A nanobody against a DUF4440 domain protein from Coxiella burnetii

The target is a DUF4440 domain-containing protein from Coxiella burnetii, the bacterium that causes Q fever; the chain used here may be only one domain of it. The binder is a nanobody of 120 residues. Structures are predicted, and whether a replacement helps, hurts or leaves binding unchanged is likewise a computed judgement, not a measurement.

Target sequence: MDSLFKKIFENEKKLLDPKNYLDEITELLADDFIEIGSSGHVYYRNDVIFQLSNLNIQEIKILNFEAKLVEKNIVLVLYKAEKKISNSNVTQISFRSSLWKRVKGTWKIIFHQGTLET

The site combines several surfaces. Strands supply E35, G37, Y43, R96 and H112, among others. Helices add L15, L16, P18, D47, V48 and Q51, and loops bring S38, S39, N56, I85, S86 and V90. Greasy patches therefore sit beside polar backbone and a few charged side chains.

Starting nanobody: EVQLVESGGGLVQAGGSLRLSCAASGFTIRYSAATWYRQAPGKEREWVAAINSRGSTGYADSVKGRFTISRDNSKNTVYLQMNSLKPEDTAVYYCNVGADNIPILRGSYWGQGTQVTVSS

Modelled complex:
């Protein structure tokens, strides 16, 4: 895997494991970050920052990670996420996309959206 | 405003049944996983049952075969059917539902709880 794409992969993992990376997460989010939930509701950077104090433990695995440099400063990310529900064998599968943008020498996420497996 | 409201608790004799409801408003549960927890006096909160958005379920060993978690997306509600109740099931029961399953850092919502008391 390309060295840039390895870095993007590690950063995506940090966003999905926020309790271990609280200080880093605010630097990974672009000022204009947007994400869209399964409900169609739109969330902005401040919504995400507000939720940092209410974090739940999440066990999420990234599977089938793909990254594409769509232009010099933008990487498209696609992957399958497997979320384990509590201490059970119950899982919830989603397919996720993210856009990462290089801003003043650092890579920040500008967009995230997922679709639940049906 | 997002709310989860549990109901259906009460006092019941051992061997009896209760059906708990967890009604959501301000968001749709269609895309969410839901979990029931319980907490007895002086004990830590423990996991009871879970259901994902496609209806797959899981149970704690202590309730397998007696409790059934279910969902009705058209009523925006999660249920816990509790049969063959024992005094050991006495607890406050809490519903936990993810409001929107995909947000990177979005957590979940908790209800206020409903008391279940099983007399011997």
């Amino acid at each position: 895997m390309d060295s840039l794409f390895k870095k993007i992969f590690e950063n995506e993992k940090k966003l999905l494991d926020p309790k271990n990376y609280l200080d880093e997460i605010t630097e990974l989010l672009a000022d204009d970050f947007i994400e869209i939930g399964s409900s169609g509701h739109v969330y902005y950077r401040n919504d995400v920052i507000f939720q940092l104090s209410n974090l739940n433990i999440q066990e999420i695995k990234i599977l089938n990670f793909e990254a594409k440099l769509v232009e010099k400063n933008i990487v498209l990310v696609l992957y399958k996420a497997e979320k384990k529900i509590s201490n059970s064998n119950v899982t919830q599968i989603s397919f996720r996309s993210s856009l990462w943008k290089r801003v003043k020498g650092t890579w920040k996420i500008i967009f995230h959206q997922g679709t639940l497996e049906t | 405003e997002v709310q989860l409201v549990e109901s259906g608790g009460g006092l019941v004799q051992a061997g009896g049944s209760l059906r708990l409801s967890c009604a959501a408003s301000g968001f749709t549960i269609r895309y969410s996983a839901a979990t029931w927890y319980r907490q007895a006096p002086g004990k830590e909160r423990e996991w009871v049952a879970a259901i994902n958005s496609r209806g797959s379920t899981g149970y704690a060993d202590s309730v397998k075969g007696r409790f059934t978690i279910s969902r009705d997306n058209s009523k925006n509600t999660v249920y816990l059917q509790m049969n063959s109740l024992k005094p050991e099931d006495t607890a406050v029961y809490y519903c936990n539902v993810g409001a929107d399953n995909i947000p990177i850092l979005r957590g979940s919502y908790w209800g206020q709880g409903t008391q279940v008391t099983v007399s011997s």

Residues are numbered sequentially along each chain. In the starting model, CDR3 of the binder does most of the work. D100 hydrogen-bonds around target S38, S39 and Y43, while I102, P103, I104 and L105 cover the greasier ground. Y31 in CDR1 and N52, S53 and R54 in CDR2 hold the other side. This design is the first current lead.

1. The first variant combines S32D in CDR1 with S56N in CDR2. Both serines sit at the rim, S32 grazing target Q92 and S56 grazing V90. The variant shows a predicted loss of affinity, and the lead is unchanged. The model does not place the new side chains reliably, and two such light contacts do not explain the result.

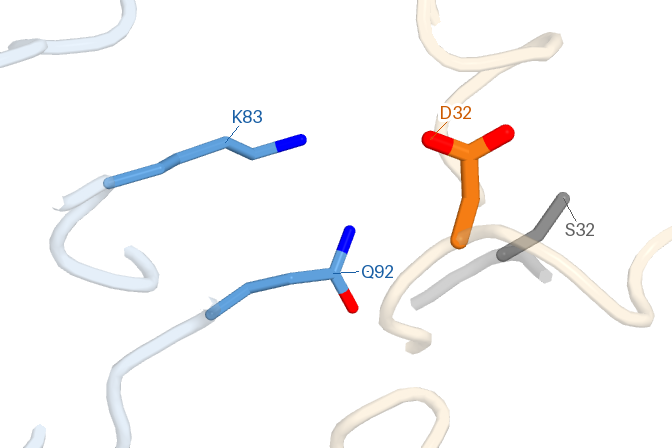
S32D in close-up, with the old side chain in gray, the new one in orange and target residues K83 and Q92 in blue. Dashes in these pictures mark polar contacts in a single prediction; the text counts only contacts that most of the models share.

2. Next come N52T in CDR2 and D100T in CDR3. N52 rests against target V90 and hydrogen-bonds to the backbone of T91. D100 lies against G37 and Y43, with hydrogen bonds to the backbone of S38 and S39 and to the side chains of S39 and Y43. Against this target the pair is predicted to be strongly unfavorable, so neither is kept. No dependable pose emerges. Threonine lacks aspartate's charged carboxylate, which probably weakens the polar network at 100, but N52T may contribute as much.

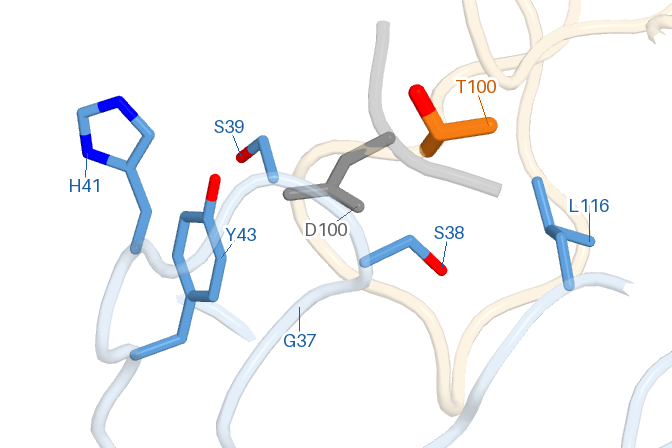
D100T in close-up, with target residues G37, S38, S39, H41, Y43 and L116.

3. This variant pairs T28G in CDR1 with N52G. T28 only brushes target S39, whereas N52 has its contact with V90 and its hydrogen bond to the T91 backbone. Compared with the current lead, its modelled binding is judged far worse, and the lead stands. The new interface cannot be read with confidence. Glycine has no side chain to replace the asparagine amide, a likely part of the loss, though the two replacements are not separated.

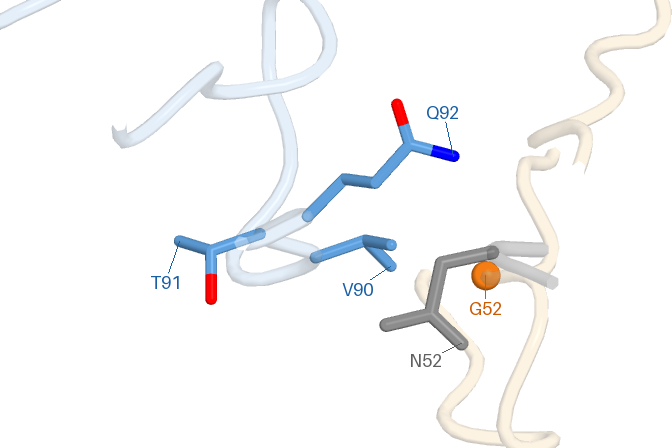
N52G in close-up, with target residues V90, T91 and Q92.

4. S32Q is joined here by L105Y in CDR3. S32 again offers only a light touch on target Q92, while L105 sits among P18, I25, V48 and L52, a largely greasy pocket. For this variant the computed binding affinity declines, and the lead does not change. The new pose is uncertain. Tyrosine is larger and more polar than leucine, so it may fit that pocket less well, but S32Q could also matter.

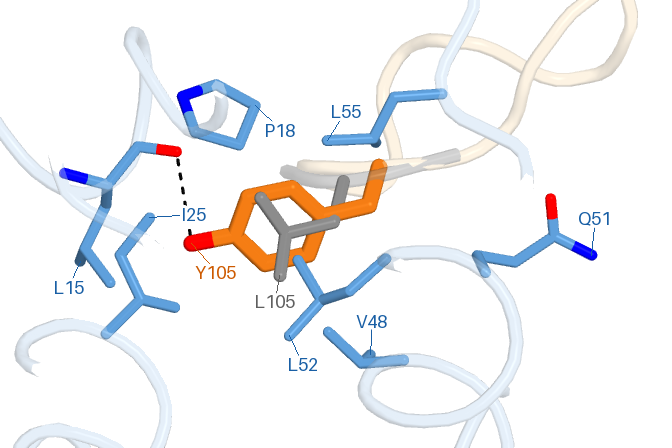
L105Y in close-up, with target residues L15, P18, I25, V48, Q51, L52 and L55.

5. D100F and S108D both fall in CDR3. D100 carries the hydrogen bonds to target S38, S39 and Y43 described above, and S108 hydrogen-bonds to N56. The variant shows a large predicted loss of affinity and is set aside. Its contacts are not resolved with confidence. Phenylalanine's side chain cannot form the hydrogen bonds that aspartate does, which probably hurts at this polar spot; the share due to S108D is unknown.

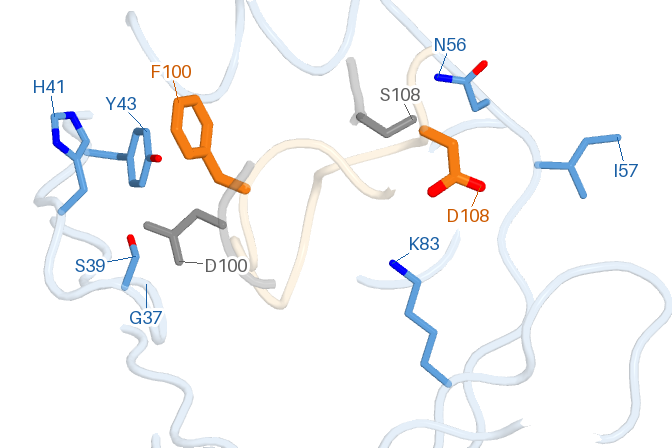
D100F and S108D in close-up, with target residues G37, S39, H41, Y43, N56, I57 and K83.

6. L105Y returns, now with G107D. L105 fills the pocket around target P18, V48 and L52, and G107 lies close to Q51, N54 and N56 without firm contact. Against this target the combination is predicted to be unfavorable, and the lead remains. This time the pose is readable: Y105 moves to Y43 and Q51, while D107 merely skims Q51. Nearby, I102 gives up its backbone hydrogen bond to R96. The larger tyrosine probably does not settle where leucine did, though G107D shares the result.

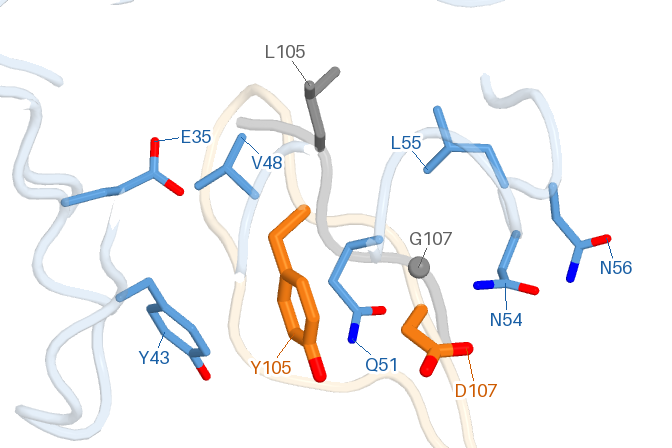
L105Y and G107D in close-up, with target residues E35, Y43, V48, Q51, N54, L55 and N56.

7. S53Q in CDR2 comes with I104L in CDR3. S53 hydrogen-bonds to target Q92. I104 nestles against L15, F33, E35 and H112, and its backbone bonds to E35. Compared with the current lead, the predicted binding is judged about equivalent, and neither replacement is carried forward. Q53 keeps the Q92 bond, adds contact with Q92 and L116, and bonds to the E117 backbone. L104 reproduces every contact of I104, plausibly because the two side chains are alike in size and greasiness.

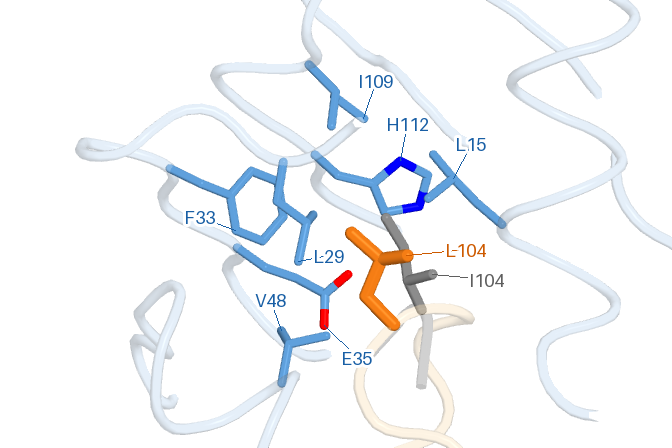
I104L in close-up, with target residues L15, L29, F33, E35, V48, I109 and H112.

8. Two aromatics enter CDR3 together, I102Y and L105W. I102 touches target G37, S38, Q113 and G114 and makes a backbone hydrogen bond to R96; L105 occupies the pocket near P18, I25, V48 and L52. For this variant the modelled binding affinity declines, leaving the lead as it was. Y102 now meets E35 and H112, W105 meets Y43 and Q51, and the backbone bonds from I102 to R96 and from I104 to E35 disappear. The bulk of the new rings probably displaces the loop, but either one could be responsible.

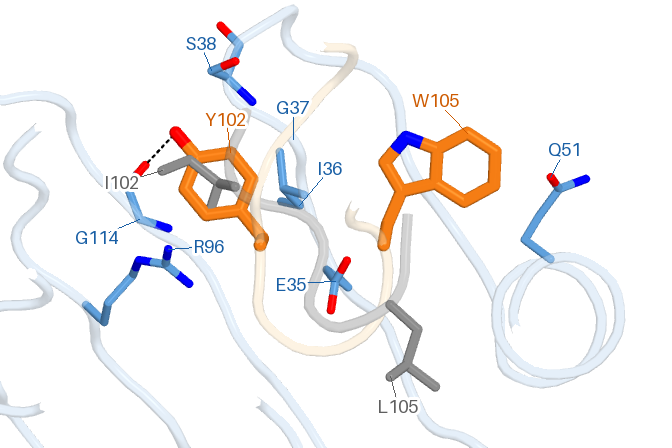
I102Y and L105W in close-up, with target residues E35, I36, G37, S38, Q51, R96 and G114.

9. D100S and N101T are neighbors in CDR3. D100 holds the hydrogen bonds to target S38, S39 and Y43, and N101 lies against Q92 and L116. The variant shows a large predicted loss of affinity, so both original residues stay. The model gives no trustworthy new contacts. Serine is shorter than aspartate and uncharged, which likely leaves the polar network poorly served, although N101T changes at the same time.

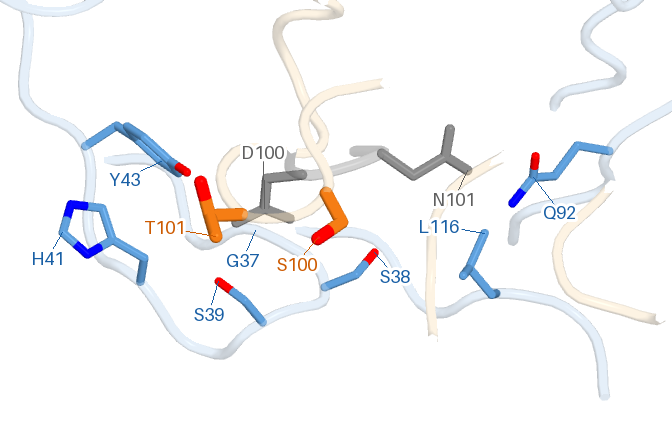
D100S and N101T, the variant laid onto the earlier design's pose, with target residues G37, S38, S39, H41, Y43, Q92 and L116.

10. T28Q and Y31L both alter CDR1. T28 grazes target S39. Y31 lies across S38, S39 and L116, and its backbone hydrogen-bonds to Q92. Against this target the pair is predicted to be unfavorable, and the lead is retained. The resulting pose is unclear. Leucine is smaller than tyrosine and has no aromatic ring, so it probably covers this surface less well, but T28Q cannot be excluded as a cause.

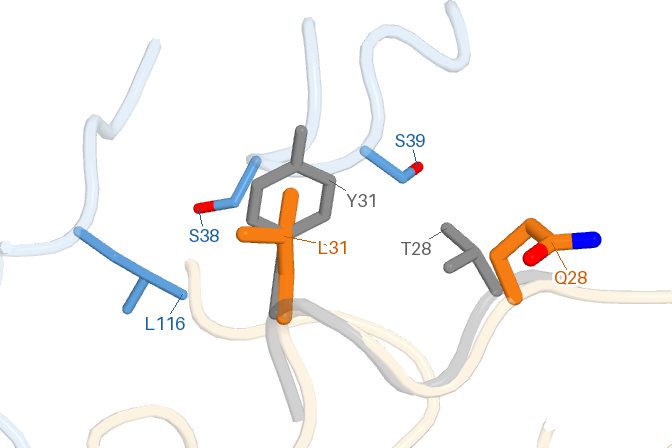
T28Q and Y31L in close-up, with target residues S38, S39 and L116.

11. T35R lies at the end of CDR1 and P103S in CDR3. T35 is only lightly in touch with target I85 and S86, while P103 rests on G37 and Y43. Compared with the current lead, the computed binding is judged far worse, and the variant is dropped. Again the new contacts are not reliably modelled. Serine offers less greasy surface than proline, a possible factor, but the long, charged arginine arrives with it and the two effects cannot be divided.

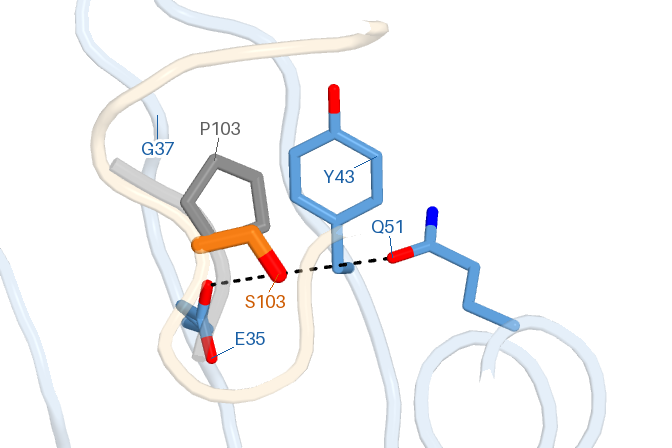
P103S in close-up, with target residues E35, G37, Y43 and Q51.

12. R54A in CDR2 is combined with N101D in CDR3. R54 forms a salt bridge with target E117 and touches T118; N101 sits against Q92 and L116. For this variant the predicted binding affinity improves, and both replacements carry forward into a new lead. A54 makes no lasting contact. D101 hydrogen-bonds to the backbone of S38 and S39 and to the side chains of S39 and Y43, while neighboring D100 now forms a salt bridge with K83 and bonds to Q92. The added acid probably suits this polar patch, but R54A is not tested alone.

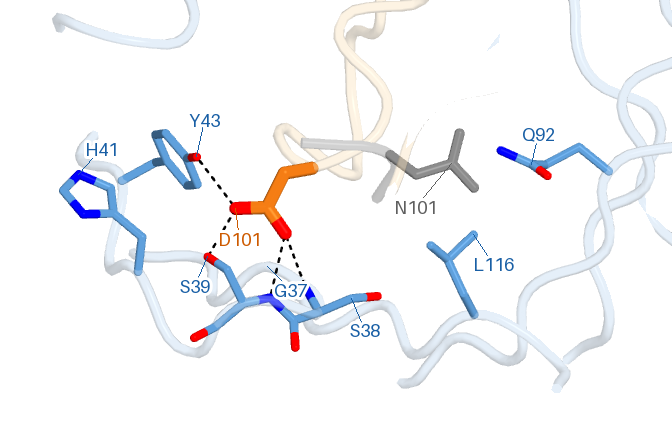
N101D in close-up, with target residues G37, S38, S39, H41, Y43, Q92 and L116.

13. On that lead come N52D and L105F. N52 still touches target V90 and bonds to the T91 backbone, but L105 has moved and now just skims Q51 and I57. The variant shows a large predicted loss of affinity, and the lead holds. No pose can be trusted here. Aspartate puts a negative charge where a neutral amide sat, which may upset the N52 contact; the slight contacts of L105 explain little, though L105F is not cleared.

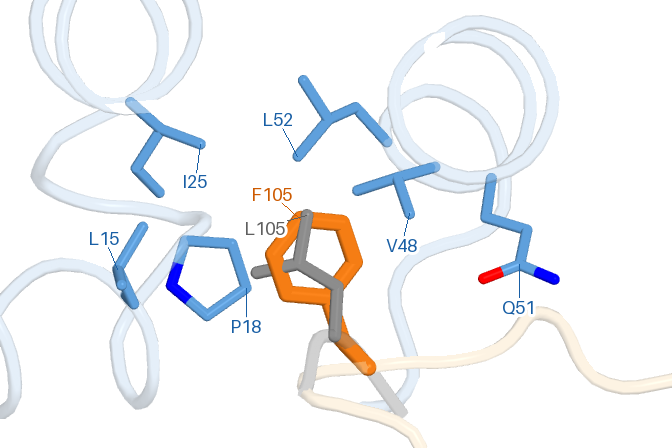
L105F in close-up, with target residues L15, P18, I25, V48, Q51 and L52.

14. P103L and G107K both lie in CDR3. P103 now touches target E35, I36, G37, Y43, H112 and G114 and makes a backbone hydrogen bond to R96; G107 is near Q51, L55, N56 and I57 without gripping any of them. Against this target the pair is predicted to be strongly favorable, and both replacements join the lead. The pose shifts. L103 reaches I60, K83 and R96, with a backbone bond to E35, and K107 meets Y43 and forms a salt bridge with D47. That pairing of opposite charges probably helps, but the gain belongs to the two replacements jointly.

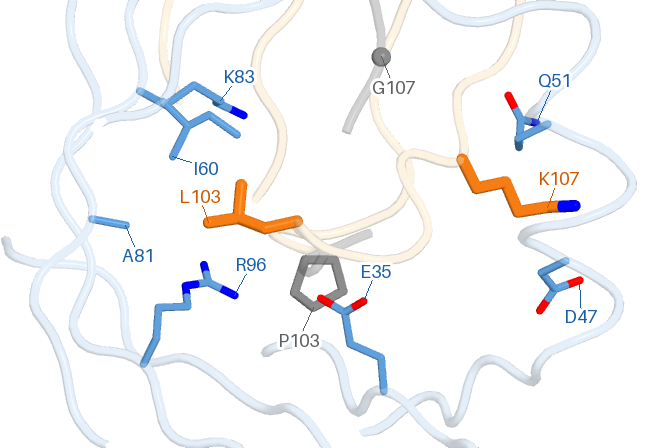
P103L and G107K in close-up, with target residues E35, D47, Q51, I60, A81, K83 and R96.

15. I102W and I104L follow. In the new lead I102 touches target E35 and Y43, and I104 keeps its place among L15, F33, E35 and H112, with its backbone bond to E35. Compared with the current lead, the modelled binding is judged far worse, and neither is adopted. W102 retains only E35. L104 loses its former contacts and comes near L55 alone. Since L104 matched I104 in an earlier pose, the bulk of tryptophan next door is a plausible cause, but not a proven one.

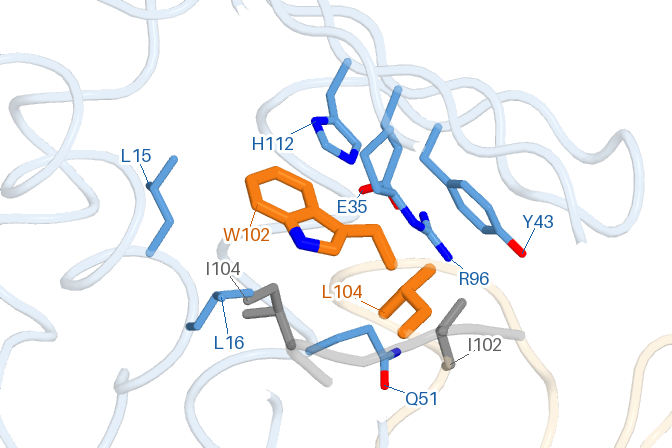
I102W and I104L, the old binder laid onto the new pose, with target residues L15, L16, E35, Y43, Q51, R96 and H112.

16. N52K is paired with A99P in CDR3. N52 has its V90 contact and T91 backbone bond on the target, and A99 sits against Y43. For this variant the computed binding affinity declines sharply, and the lead stays. The pose shifts, K52 finds no stable partner, and P99 is left at the edge of Y43. I102 picks up S38, G114 and L116, without evident compensation. Lysine is longer than asparagine and charged, so it probably cannot take over the same spot; A99P may add to the damage.

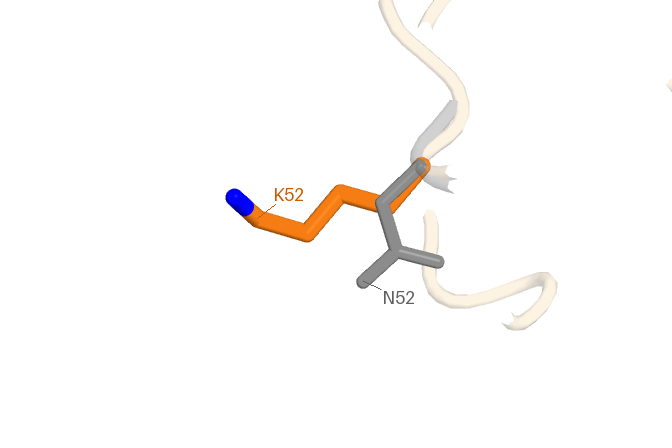
N52K, the old binder laid onto the new pose, with no target residue close enough to be drawn.

17. This variant joins N52I to K107R. N52 makes the same two contacts with target V90 and T91, and K107 touches Y43 and holds the salt bridge to D47. The variant shows a large predicted loss of affinity, and the lead is kept. I52 reaches I85, V90 and Q92 but loses the bond to the T91 backbone, which its hydrocarbon side chain cannot make. R107 only skims Q51 and N56, without the D47 salt bridge. Either loss could account for the result.

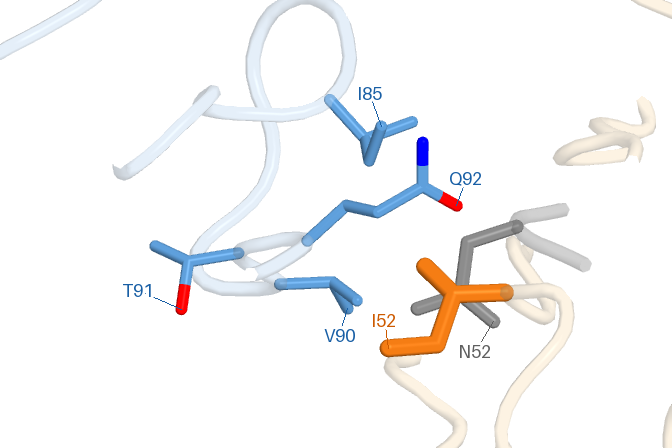
N52I in close-up, with target residues I85, V90, T91 and Q92.

18. L103P restores the proline of the starting design, alongside R106G. L103 touches target I60, K83 and R96 and has its backbone bond to E35; R106 hydrogen-bonds to the L16 backbone and rests on P18. Against this target the pair is predicted to be unfavorable, and the lead is unchanged. The pose shifts again: P103 returns to G37 and Y43, and G106 barely meets Q51 and Q58. Glycine has no side chain to replace arginine's contacts, a likely cost, but L103P is not isolated from it.

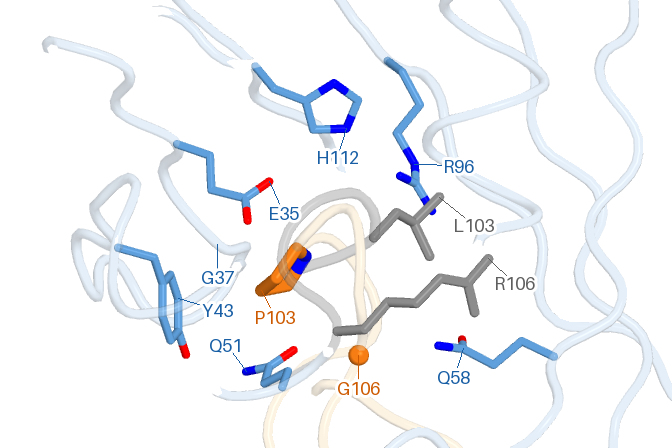
L103P and R106G in close-up, with target residues E35, G37, Y43, Q51, Q58, R96 and H112.

The best design overall is therefore the lead from the fourteenth variant, which carries R54A, N101D, P103L and G107K. Its predicted affinity is far better than that of the starting nanobody, and its interface is modelled with confidence.

Final nanobody: EVQLVESGGGLVQAGGSLRLSCAASGFTIRYSAATWYRQAPGKEREWVAAINSAGSTGYADSVKGRFTISRDNSKNTVYLQMNSLKPEDTAVYYCNVGADDILILRKSYWGQGTQVTVSS

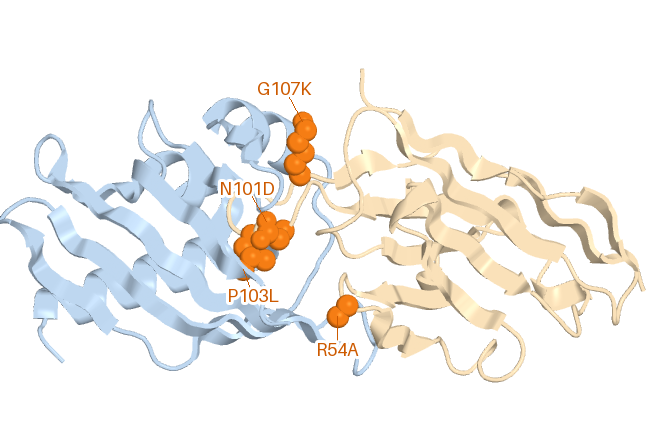
The whole final complex, with the target in pale blue, the binder in pale orange and the side chains that differ from the start as orange spheres.

What the predictions favor for this target is a CDR3 that is acidic at one end, greasy in the middle and basic toward the other end. Around target S38, S39 and Y43, the binder wants aspartate at 100: threonine, phenylalanine and serine all accompany large predicted losses, though never alone. Aspartate at 101 also looks welcome, on the evidence of one favorable pair.

In the middle, compact aliphatic side chains fare best. Position 104 accepts isoleucine, and leucine appears tolerable when the loop stays in place. Aromatics at 102 and 105 always accompany predicted losses and are best avoided. Leucine at 103 belongs to the best design, while serine or a return to proline appears only in weaker variants. Beyond that, a lysine at 107 can pair with target D47; aspartate and arginine there come with poorer predictions, so positive charge alone may not suffice.

Outside CDR3, N52 deserves the most care. Threonine, glycine, aspartate, lysine and isoleucine all coincide with large predicted losses, and isoleucine does so despite keeping the V90 contact, which points to the hydrogen bond with the T91 backbone. Each had a partner replacement, so the case is strong but not closed. Y31 is also worth keeping, on thinner evidence. The salt bridge from R54 to E117, by contrast, seems dispensable, at least when N101D comes with its removal.